# Minibinder variants against a TfoX N-terminal domain-containing protein

The target is a TfoX N-terminal domain-containing protein from Pacificibacter.

Target sequence: MKASDKIFTALAMSHKGVDVTQKGKSSVFDHAGNAFAKLGDNRSGFLKLGVSQHAAFVELCAAGAVVAEQQDGWTYLQLNSIDVALLADYIGAAYRSVAPKTRLSF

Starting binder sequence: SEEDEKAVEGGLKLFRSVAIEDNLSDSQDLSAGGIFLKNFLAAYKANKANPKLTLEQLLAEMRRELLELIKRIREEEAAAQ

Predicted starting complex, target first:
């Protein structure tokens, strides 16, 4: 099952304390004032994964997935090239990355 | 597809409803949410390949499995203390 704009939004909004801000044709999802996910206008998505989580994500992606590292720890992805279960895992990882430092890793 | 979108939204709504009703902690919410979604997507895929249940029937079955998952997580947390 490949992702879509609606699935990306549903996954991002499923986490506690998520706010959405509309910036032009894009949506920015934040937790505690820190953006962790963005939805673009061309079936594009962005996740705040950092370098190590980006590398792990790319390793798990299927052949033909469109994923690219961006500035400041963002990962670009084309939604229709990414499996929904994998996307859900890494939206969760991005959400956790902006949580307070006292959050348990386990 | 539009059908798949409805299924994912249904599973997420089900999870949120149970998490609120059972008053999950933030840690339990995050852990159970990830595990439940993976299990739900696998069950949805299997049912789509060999249809035996409607989406509503699948969600009802998955609700029972979610409640058992939460119970197991809480038991494991209690045992770790």

All structures and binding effects here are computed rather than measured, and may be mistaken.

## The binder's loop and the helices on either side

What does S to D at binder position 25 do to affinity? It is predicted to leave it about the same. Both serine and aspartate only graze the target's K16 from this loop position, and the added charge makes no salt bridge. The starting design remains the parent sequence, the best so far, from which each mutant is made.

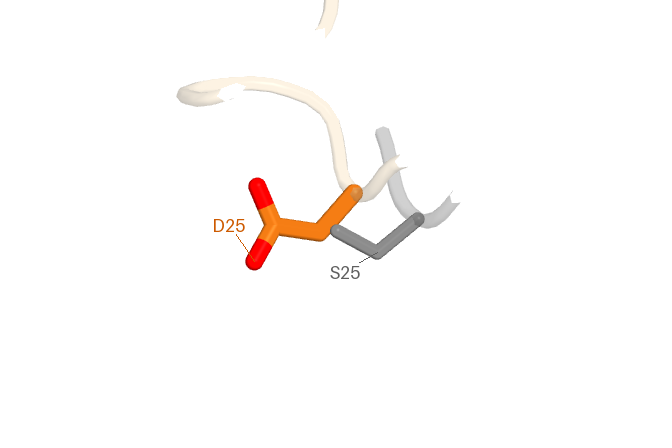
S to D at position 25, with the old side chain gray and the new one orange; target residues, blue in close-ups, are too distant to appear here. Only one of the repeated predictions is pictured each time, with dashes for its possible hydrogen bonds; the text follows the consensus of the predictions, so the two can differ.

What happens to binding with L to F at position 12? It is predicted to get much weaker. The leucine, in the binder's first helix, rests against the target's helical residues A10, L11 and S14. The mutant cannot be placed reliably, perhaps because the ring is too bulky for that surface.

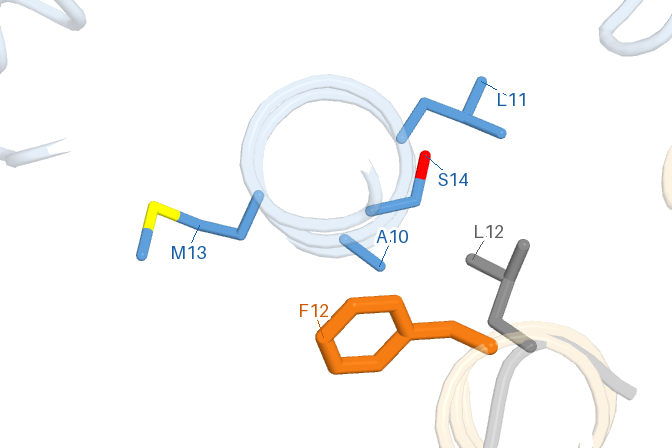
L to F at position 12, with target A10, L11, M13 and S14.

Does L to N at position 24 make a better binder? No, a far worse one in the prediction. This loop leucine only brushes the target's K16, and the mutant's binding position is uncertain, so the contacts do not explain the loss.

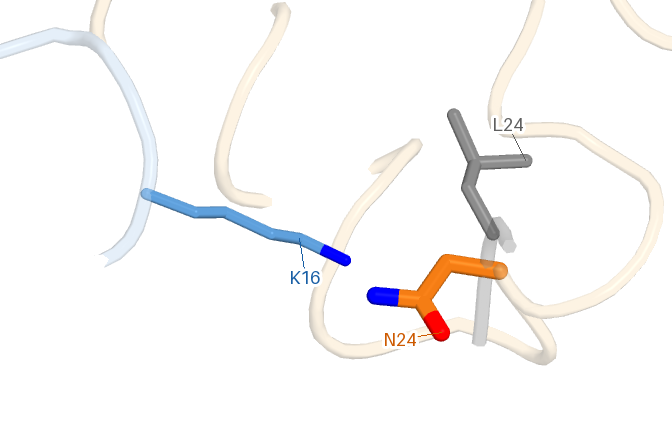
L to N at position 24, overlaid on the parent's pose beside target K16.

What is D to Q at position 26 likely to do to binding? It is expected to diminish it. The aspartate, in the binder's second helix, forms a salt bridge with the target's K16, whereas neutral glutamine merely skims target T102. The binder also loses the salt bridge from D29 to target K16 and the contact from L12 to target S14, suggesting that the charge helps seat the wider interface.

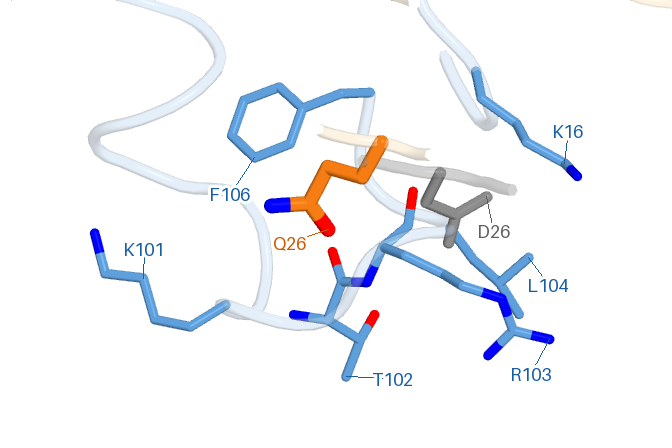
D to Q at position 26, with target residues including K16 and T102.

Does L to I at position 12 strengthen binding? No, predicted binding gets weaker. The mutant has no dependable pose to compare with leucine's fit against target A10, L11 and S14. Isoleucine is the same size but branches nearer the backbone, so shape probably matters here.

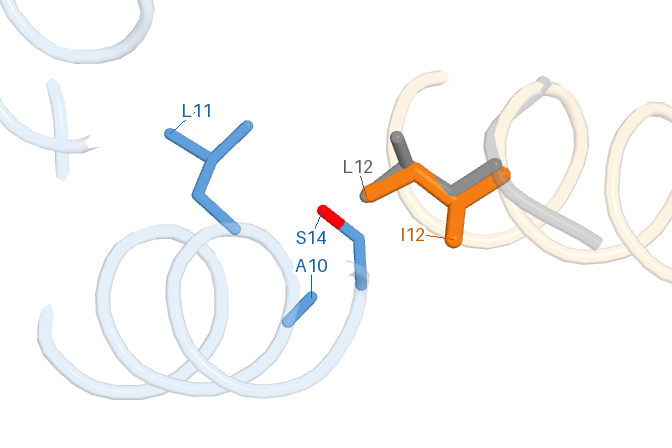
L to I at position 12, with target A10, L11 and S14.

## Around the target's S14, H15 and K16

Is D to W at position 29 affinity-enhancing, affinity-reducing or affinity-neutral? Strongly affinity-enhancing, as modelled. The aspartate in the second helix lies against the target's K16 and forms a salt bridge with it. Tryptophan gives up that bridge, but covers target H15 and K16 and hydrogen-bonds to the backbone of target S14. A broad ring with a hydrogen-bond donor seems to suit this junction of helix and loop.

Meanwhile, binder R16 moves its hydrogen bond from the backbone of target S14 to that of M13, and binder S27 meets target L104. This mutant becomes the parent sequence.

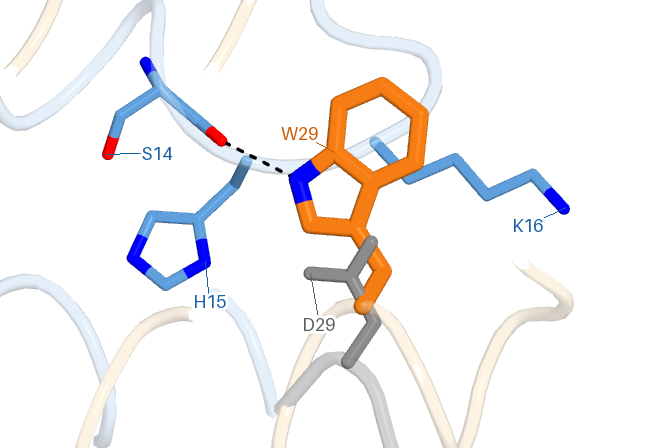
D to W at position 29, with target S14, H15 and K16.

What does R to E at position 16 do to affinity? It sharply reduces predicted affinity. The arginine, in the first helix, hydrogen-bonds to the backbone of target M13. Glutamate finds no lasting contact, and the binder sits differently, plausibly because this side chain cannot donate a hydrogen bond to a backbone carbonyl.

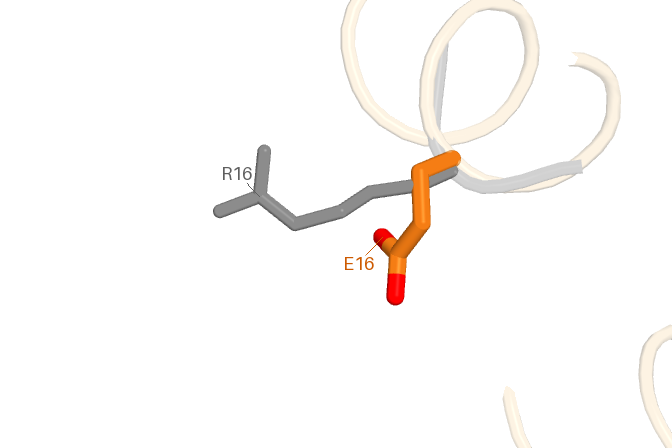
R to E at position 16, with the parent overlaid on the new pose and no target residue near enough to draw.

What happens if we go with R to G at position 16 instead? Computed binding gets much weaker. Glycine has no side chain to reach the backbone of target M13, and no trustworthy pose emerges. Both replacements point to arginine as an anchor.

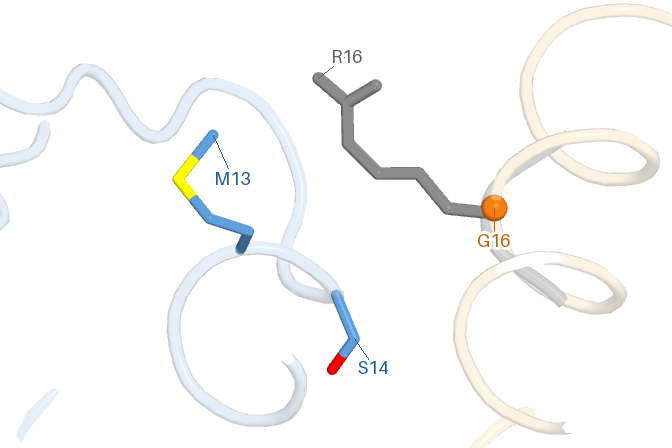
R to G at position 16, overlaid on the parent's pose with target M13 and S14.

Does D to F at position 26 make a better binder? No, it is predicted to make a far worse one. Phenylalanine cannot keep aspartate's salt bridge with target K16, and the mutant's placement is unresolved. As with glutamine, the missing negative charge is a likely cause.

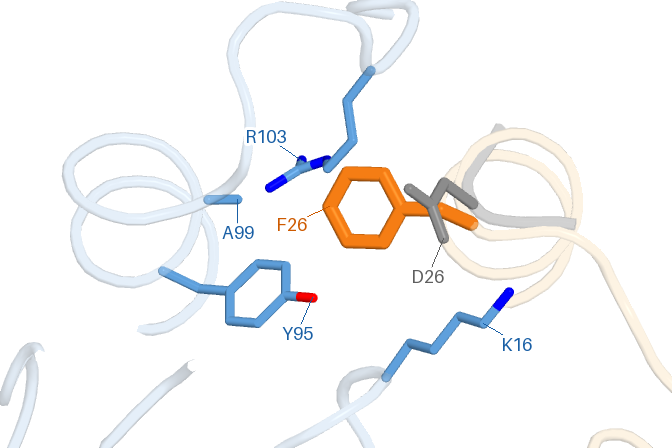
D to F at position 26, overlaid on the parent's pose with target K16, Y95, A99 and R103.

## The binder's first helix

What is F to V at position 15 likely to do? It is expected to diminish binding greatly. The phenylalanine makes only glancing contact with target S14, and the mutant has no reliable pose. The interface contacts do not account for so large an effect.

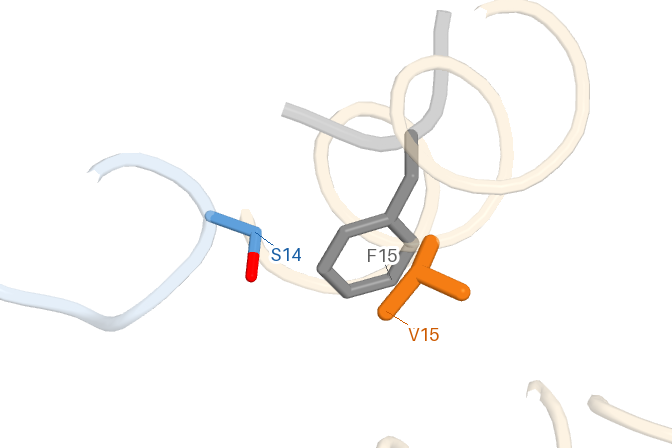
F to V at position 15, with target S14.

Does F to S at position 15 strengthen binding? No, modelled binding is far weaker, again without a clear pose. Since the ring hardly meets target S14, it may instead support the binder's own fold in a way that neither smaller residue can.

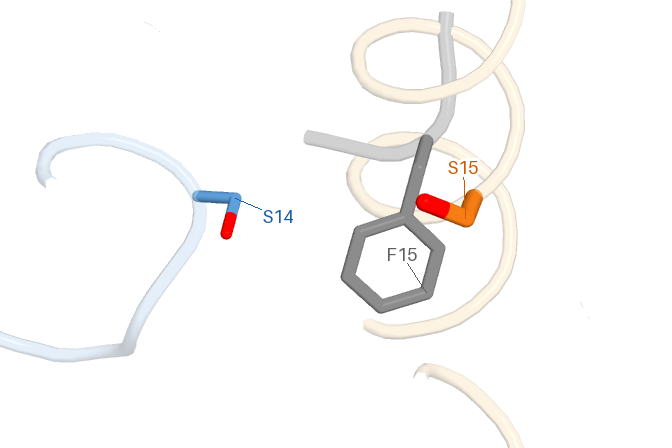
F to S at position 15, with target S14.

Is L to K at position 12 affinity-enhancing, affinity-reducing or affinity-neutral? It is predicted to be strongly affinity-reducing. In the current parent sequence, leucine nestles against target A10 and L11, while the mutant cannot be positioned with confidence. Lysine would bring a charge to a nonpolar patch that appears to prefer both the shape and the chemistry of leucine.

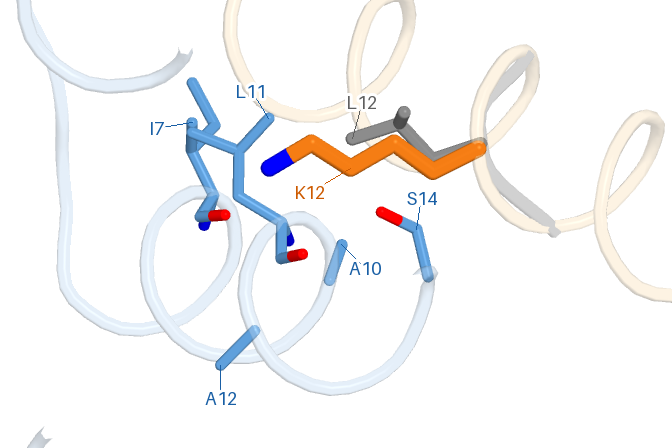
L to K at position 12, overlaid on the parent's pose with target residues including I7, A10 and L11.

## Beside the target's H15 and K16 loop

What does L to E at position 30 do to affinity? It raises predicted affinity substantially. The leucine, in the second helix, scarcely reaches target R96 and L104. Glutamate hydrogen-bonds to target H15 and lies against both H15 and Y95, so the gain probably comes from trading an underused hydrophobic group for one with a polar partner. The replacement joins W29 in the parent sequence.

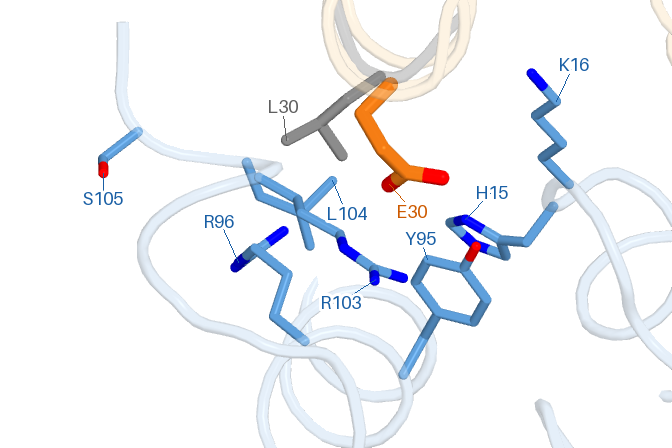
L to E at position 30, with target residues including H15, Y95, R96 and L104.

What happens to binding with L to W at position 24? It is predicted to get weaker. The leucine's backbone now hydrogen-bonds to target K16, and tryptophan keeps that bond, but binder E30 no longer nestles against target H15. Given the asparagine result, leucine may help shape the binder's loop.

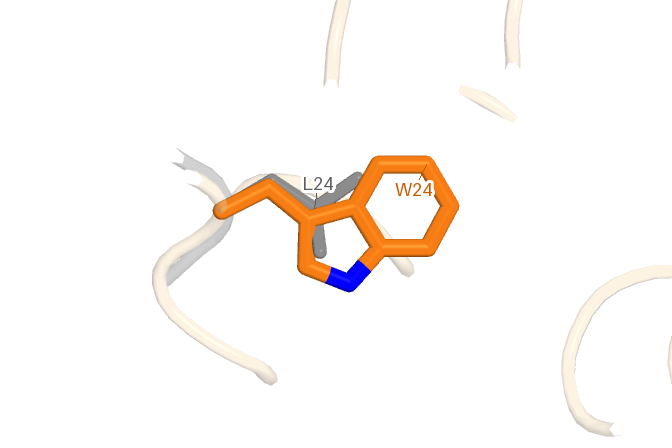
L to W at position 24, with no target residue near enough to draw.

## From the target's N-terminus to K16

Does E to V at position 9 make a better binder? Yes, in the prediction it does. Glutamate in the first helix contacts only the target's K6, while valine keeps that contact and adds target I7 and A10. A compact hydrophobic side chain appears to match this largely nonpolar helix face. V9 is carried forward into the parent sequence.

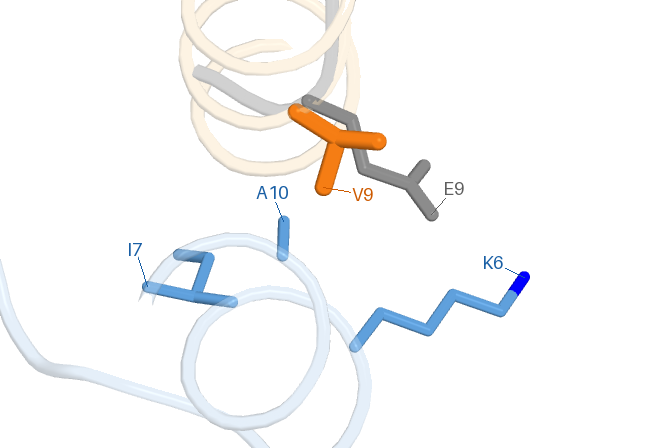
E to V at position 9, with target K6, I7 and A10.

What is S to N at position 25 likely to do? Likely nothing, as computed binding is about the same. Asparagine, like serine, only grazes target K16. Binder D26 exchanges its salt bridge with that lysine for a packing contact, and the parent sequence stays as it is.

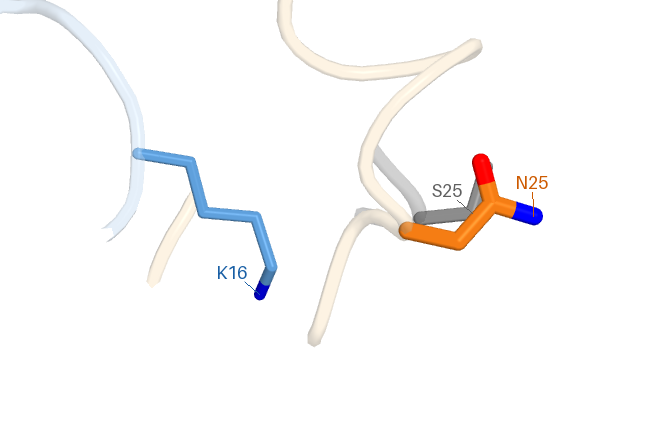
S to N at position 25, with target K16.

Does V to Y at position 8 strengthen binding? No, predicted binding gets weaker. Valine in the first helix sits against target M1 and I7, and tyrosine additionally reaches target L11 and V84. However, binder E30, L41 and Y44 lose their packing against target H15, A85 and M1, respectively. The larger ring may push the second helix out of place.

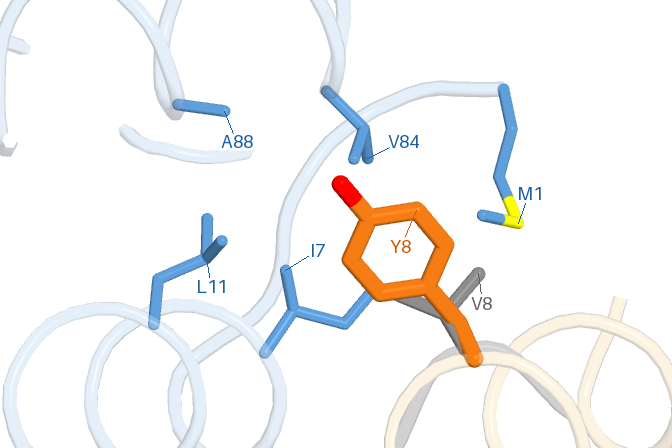
V to Y at position 8, with target M1, I7, L11, V84 and A88.

## The whole interface

The best design overall combines D to W at position 29, L to E at position 30 and E to V at position 9. It is predicted to bind far better than the start, with a confidently modelled interface.

Final binder sequence: SEEDEKAVVGGLKLFRSVAIEDNLSDSQWESAGGIFLKNFLAAYKANKANPKLTLEQLLAEMRRELLELIKRIREEEAAAQ

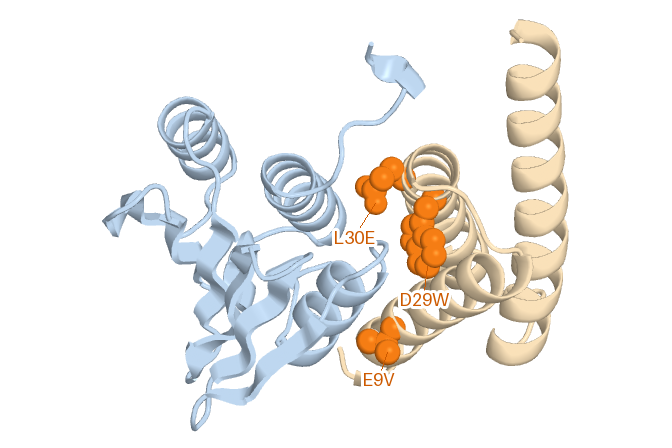
The final complex, with the target pale blue, the binder pale orange and side chains that differ from the start as orange spheres.

Along the target's N-terminal stretch, the predictions favor modestly sized hydrophobic side chains: binder V8, V9 and L12 against target M1, I7, A10 and L11. Binder D4 and Y44 also meet target M1, binder E5 hydrogen-bonds to target S4, and binder L41 touches target A85, though no mutant tests these positions.

Around target M13 to K16, they favor specific polar partners: arginine at binder position 16 and tryptophan at 29 for the target's backbone, aspartate at 26 for its K16, and glutamate at 30 for its H15. They also favor keeping binder F15 and L24, despite their sparse contacts, while position 25 accepts serine, aspartate or asparagine.

The predictions argue against a bulky ring at binder position 8, a change of shape or charge at 12, and the loss of arginine at 16 or of the negative charge at 26.